# Editing a minibinder against a Vibrio crAss001_48 related protein

The target was a crAss001_48 related protein from Vibrio, possibly a single domain of it.

Target sequence: MRNEPDYLIRMEQEQEELQEKIQKLEAFAYHNSKFLTLPLVEQLHLSMQLGHMRAYASVLHARIIDKRIKLGGGCSKFDNDE

Starting binder sequence: QARRELRRAAYDALRDFRRRHPGERDPAFIQRYANDRFFDFMIEIGADTELMLDFALRFSELYRANPDDPDAALDEALEEL

Backbone model:
């Protein structure tokens, strides 16, 4: 049985799924020659989409860390030392 | 102002690319790396999506026309904003 609440489990699953989508889009944009055959606007839209996905992932990660700290005893002072 | 911040971020992106990928010469990779860094920065500061697309389109067109000099493409794209 997990010690984490359901909402945190869902956030962690969402982060994992989002990171997988980011990695797949990165592989296409950087390592698949078909990306360069797309119209330039399409290439730029995909790059912009990737940027927004990374920003979303960054905020979601920060929220997950905050929730874990609060569940682990609410001792945010440890984080200030870093 | 936003134009000055974009100019600084854009030059930093190319400098960072050269540091992280010394010897990379593929113009298509350089273009994509630079645009990704421009978008990351512009999203972070809340830039207008239309501005982001217009700048990246113009830089990409200029760079494709002269892939030996990405700084020249960047300079011209920034002047046109």
């Amino acid at each position: 049985m997990r010690n984490e609440p359901d909402y945190l489990i869902r956030m962690e699953q969402e982060q994992e799924e989002l990171q997988e989508k980011i990695q797949k889009l990165e592989a296409f944009a950087y390592h698949n020659s078909k990306f360069l055959t797309l119209p330039l606007v399409e290439q730029l839209h995909l790059s912009m989409q990737l940027g927004h996905m990374r920003a979303y992932a960054s905020v979601l990660h920060a929220r997950i860390i905050d929730k874990r700290i609060k569940l682990g005893g609410g001792c945010s002072k440890f984080d200030n030392d870093e | 102002q936003a134009r000055r911040e974009l100019r600084r971020a854009a030059y930093d992106a190319l400098r960072d690319f050269r540091r992280r990928h010394p010897g990379e010469r593929d113009p298509a990779f350089i273009q994509r790396y630079a645009n990704d860094r421009f978008f990351d920065f512009m999203i972070e500061i809340g830039a207008d999506t239309e501005l982001m697309l217009d700048f990246a389109l113009r830089f990409s067109e200029l760079y494709r026309a002269n892939p030996d000099d990405p700084d020249a493409a960047l300079d011209e794209a920034l002047e046109e904003l």

All structures and binding effects described here were predicted by computer, and none was measured in an experiment.

## Helix 4 and the middle of the interface

The first design changed the binder's L to V at position 74, in helix 4, and was predicted to strengthen binding. Neither side chain kept a steady contact with the target, so the interface did not explain the gain. V74 was carried forward in the running best.

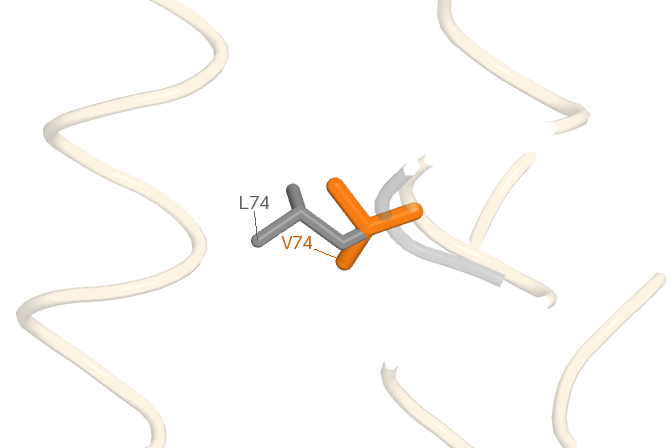
L to V at position 74, with no target residue near enough to draw; close-ups show the old side chain in gray, the new in orange and target residues in blue. Dashes in these pictures mark polar contacts in a single prediction; a bond that most other predictions lack is treated as absent in the text.

Changing F to Y at position 39 in helix 2, together with L to V at position 53 in helix 3, gave a large predicted loss. F39 had rested against the target's L44, S47 and M48, and L53 against its H45 and M48. The edited binder could not be placed reliably. A hydroxyl added to a largely nonpolar patch, or a shorter side chain at 53, might have been responsible. Both edits were dropped.

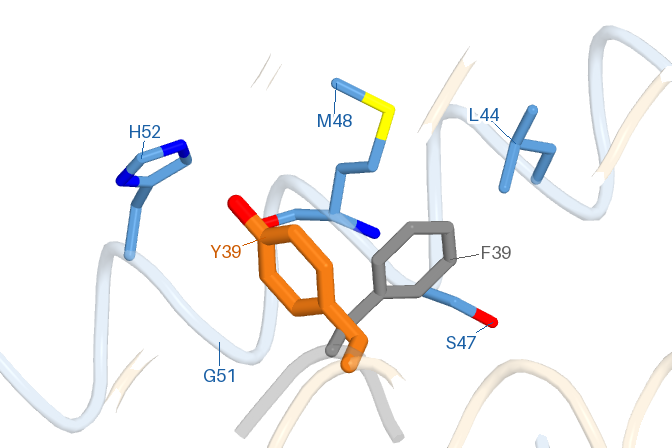
F to Y at position 39, beside target L44, S47, M48, G51 and H52.

On its own, F to L at position 39 scored far below the running best. No dependable binding arrangement emerged. Leucine is still hydrophobic, which suggested that the patch around target L44 and M48 needed the shape of the flat ring as well. F39 stayed.

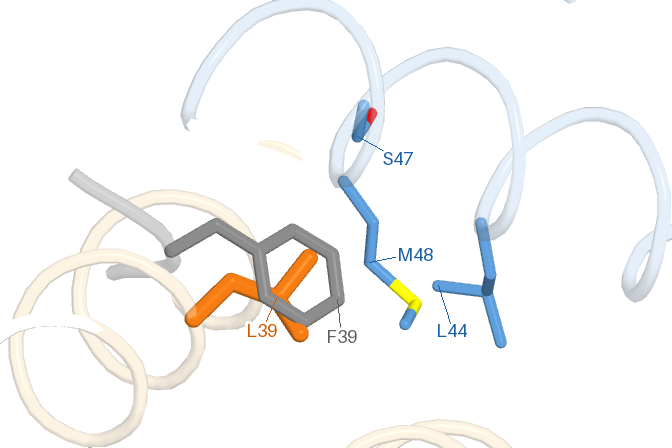
F to L at position 39, beside target L44, S47 and M48.

The edit R to V at position 64, in helix 3, was predicted to weaken binding greatly. The binder's R64 had formed a hydrogen bond with target Q43, which a short, nonpolar valine side chain cannot do. That missing link may explain why the model found no convincing complex, and R64 was retained.

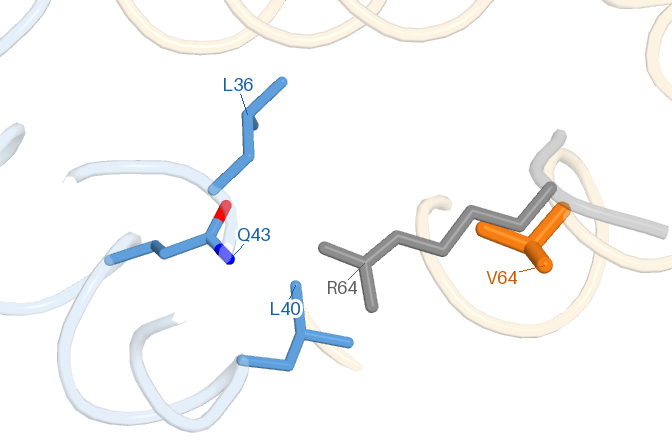
R to V at position 64, near target L36, L40 and Q43.

The next design paired F to W at position 39 with L to E at position 53, for a large predicted loss. Its position on the target was uncertain. The bigger ring might have crowded target L44 and M48, while glutamate brought a charge where leucine had covered H45 and M48. The effects could not be separated, and neither edit was kept.

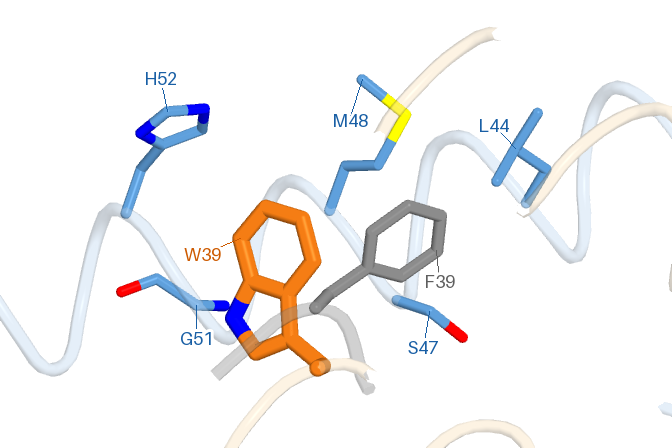
F to W at position 39, with target L44, S47, M48, G51 and H52.

## The surface around target L44 and M48

With N to V at position 35, in helix 2, and L to F at position 53, the design scored above the running best. The binder's V35 lay against target L44 as asparagine had, but offered a nonpolar surface. F53 kept the contacts with target H45 and M48 and also reached V41 and L44, although the binder's A56 lost touch with L44. Fuller hydrophobic coverage plausibly helped, but neither edit could be credited alone. Both were carried forward.

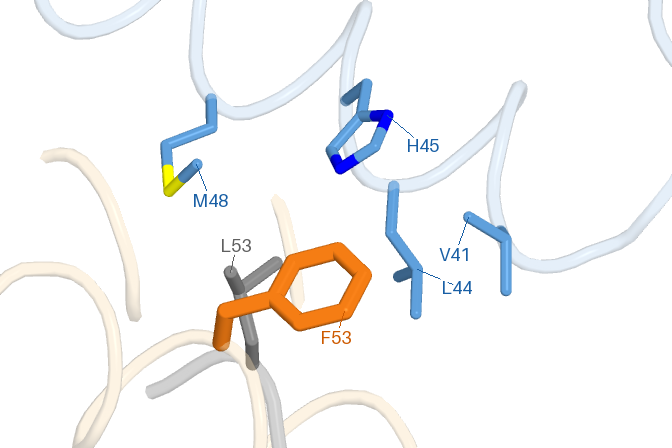
L to F at position 53, among target V41, L44, H45 and M48.

A large predicted loss followed R to M at position 32, in helix 2, combined with M to F at position 52, in helix 3. R32 had hydrogen-bonded to the backbone of target A29 and leaned on target F35, while M52 had touched target M48. The new design had no trustworthy placement. Methionine's side chain cannot donate that hydrogen bond, though the stiffer ring at 52 might also have interfered. The pair was discarded.

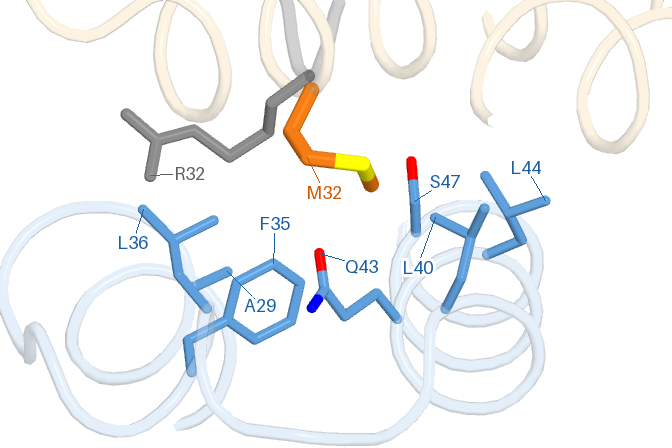
R to M at position 32, with nearby target residues including A29, F35 and L36.

Introducing I to T at position 43, in helix 2, and F to T at position 53 was predicted to weaken binding sharply. I43 had covered target G51 and H52, and F53 the patch from V41 to M48. No reliable complex was obtained, perhaps because small, polar threonines left these surfaces poorly filled. The running best was unchanged.

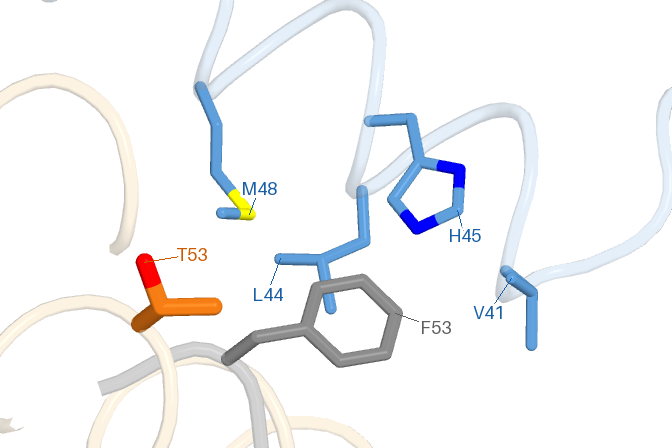
F to T at position 53, facing target V41, L44, H45 and M48.

The single edit F to V at position 39 scored below the running best. Valine still touched target M48 but no longer reached L44 or S47. Elsewhere, the binder's M52 gained contact with target H52, but D36 and D40 lost their salt bridges to target R54, and L57 left target V41. The ring therefore seemed to help seat the surrounding interface, and it was kept.

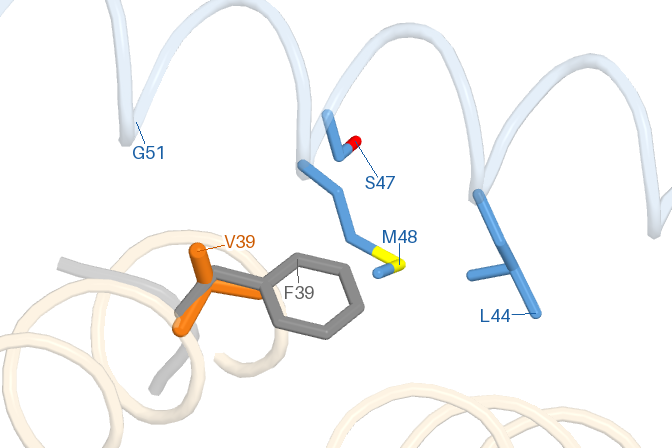
F to V at position 39, near target L44, S47, M48 and G51.

Changing M to W at position 52 produced a predicted loss. Methionine had nestled against target M48, whereas tryptophan made no lasting target contact. A slim, flexible chain apparently fitted here better than a bulky ring, so M52 remained.

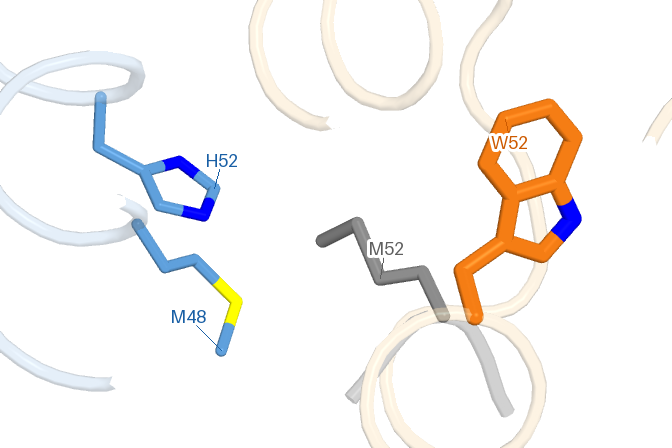
M to W at position 52, near target M48 and H52.

The design with D to M at position 36, in helix 2, and F to L at position 39 scored far below the running best. D36 had made a hydrogen bond to target Y30 and a salt bridge to target R54. Methionine exchanged these for packing against target A29, Y30 and F35. L39 held target S47 and M48 but lost L44, as did the binder's V35. New contacts from binder R32 and Y33 to target Y30, and from A56 to target L44, evidently did not compensate. Since L39 had already fared badly alone, the cost of M36 was unclear. Neither was adopted.

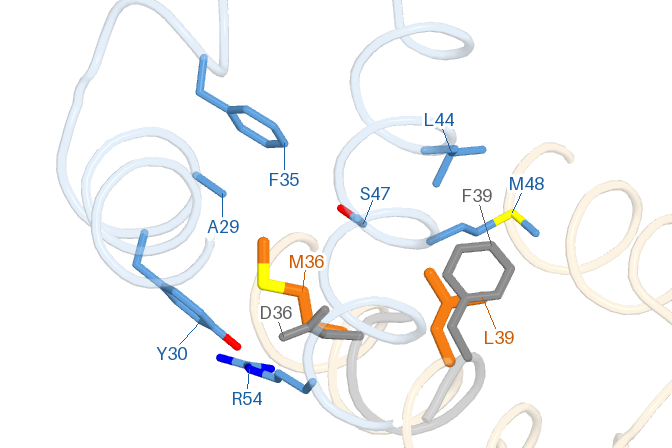
D to M at position 36 and F to L at position 39, with target A29, Y30, F35, L44, S47, M48 and R54.

Combining F to W at position 39 with F to L at position 53 was predicted to weaken binding severely. The model could not settle the binder on the target. These edits altered both rings lying over target L44 and M48, and the second undid part of an earlier successful pair. Either might have spoiled the fit, and both phenylalanines stayed.

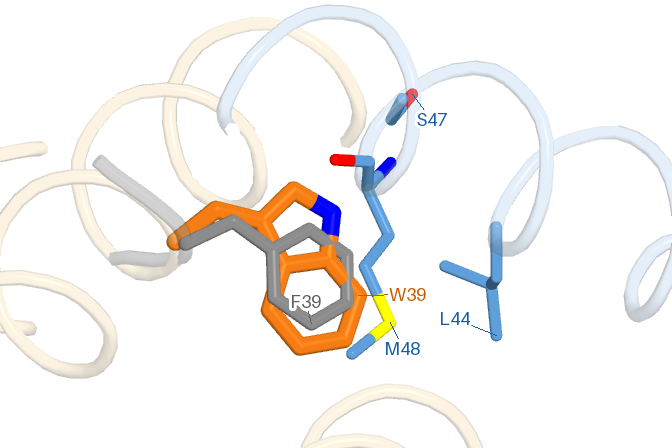
F to W at position 39, against target L44, S47 and M48.

## The rim and the adjoining helix surfaces

Together, A to S at position 28, in helix 2, and T to D at position 49, in helix 3, gave a predicted gain. Serine made fuller contact with target L36, which alanine had only grazed. Aspartate preserved the packing on target M48 and added a hydrogen bond to target H52. A carboxylate is a good partner for histidine, so this bond was a plausible contributor, although the edits were not tested separately. Both entered the running best.

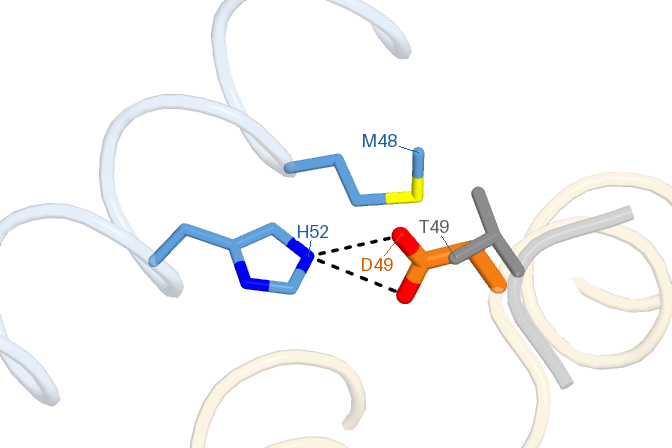
T to D at position 49, beside target M48 and H52.

The pair D to S at position 40, in helix 2, and I to E at position 43 scored far below the running best. Serine barely reached target R54, with which D40 had formed a salt bridge. E43 hydrogen-bonded to target H52 and touched H52 and A55, but gave up isoleucine's contact with G51. The new bond apparently could not offset the lost charge pair, the lost nonpolar cover, or both. These edits were set aside.

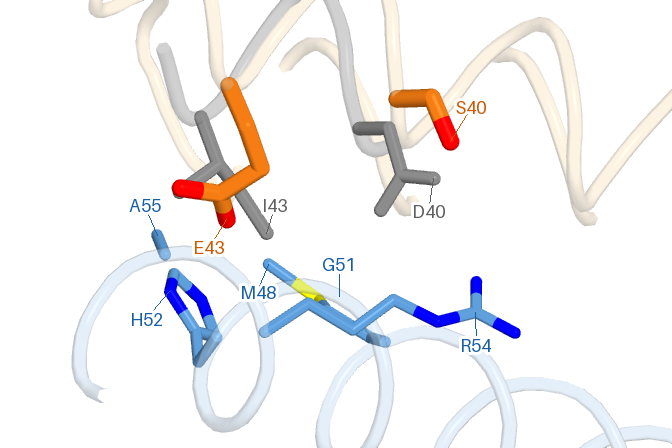
D to S at position 40 and I to E at position 43, with target M48, G51, H52, R54 and A55.

The edit D to G at position 54, in helix 3 of the binder, was predicted to strengthen binding. Neither residue touched the target consistently, and glycine usually destabilizes helices, so the gain had no evident explanation. G54 was carried forward.

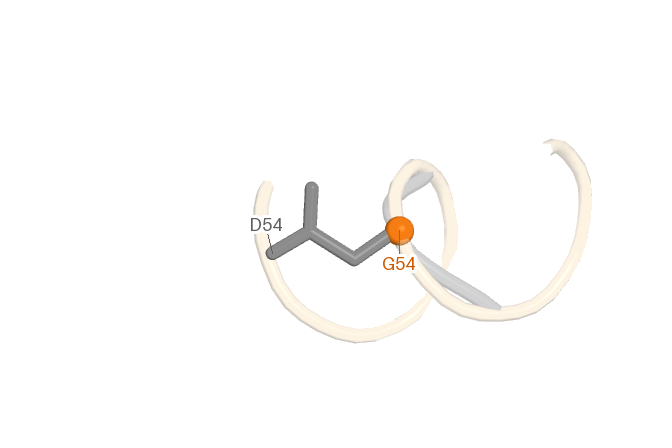
D to G at position 54, with no target residue close enough to be shown.

Changing Y to T at position 33, in helix 2, brought a large predicted loss. Tyrosine had only brushed target Y30, and threonine made no steady contact. However, the binder's F29 also lost its packing on Y30, and a backbone hydrogen bond between R32 and Y30 disappeared. Relief of a like-charge approach between binder R37 and target R54 did not make up for this. Y33 may have supported its neighbors, and it was retained.

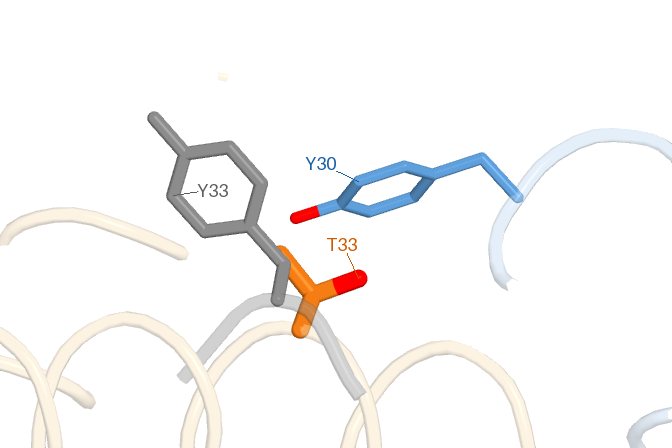
Y to T at position 33, near target Y30.

## What the predictions favored

The best design overall carried S28, V35, D49, F53, G54 and V74. It scored far above the starting binder, and its interface was predicted with confidence.

Final binder sequence: QARRELRRAAYDALRDFRRRHPGERDPSFIQRYAVDRFFDFMIEIGADDELMFGFALRFSELYRANPDDPDAAVDEALEEL

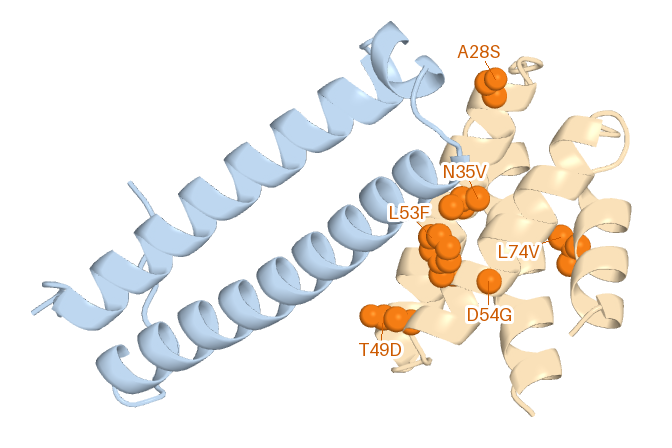
The final complex, with the target in pale blue, the binder in pale orange and side chains that differ from the start as orange spheres.

The predictions favored a closely fitted hydrophobic center over target L44 and M48. Binder position 39 preferred phenylalanine, since L and V lost on their own and Y and W lost in combinations. Around it, the best design had an aromatic ring at 53, a compact nonpolar residue at 35, flexible methionine at 52 and isoleucine at 43 over target G51 and H52.

At the edges, the favored binder offered specific polar partners: R32 for the target's A29 backbone, D36 for Y30 and S47, D40 for R54, D49 for H52 and R64 for Q43. Of these, only R64 was tested alone. Tyrosine was also preferred at 33 despite its slight direct contact. The predictions argued against resizing the ring at 39, adding bulk at 52, placing small polar or charged residues at 43 and 53, and stripping away the polar partners at the rim.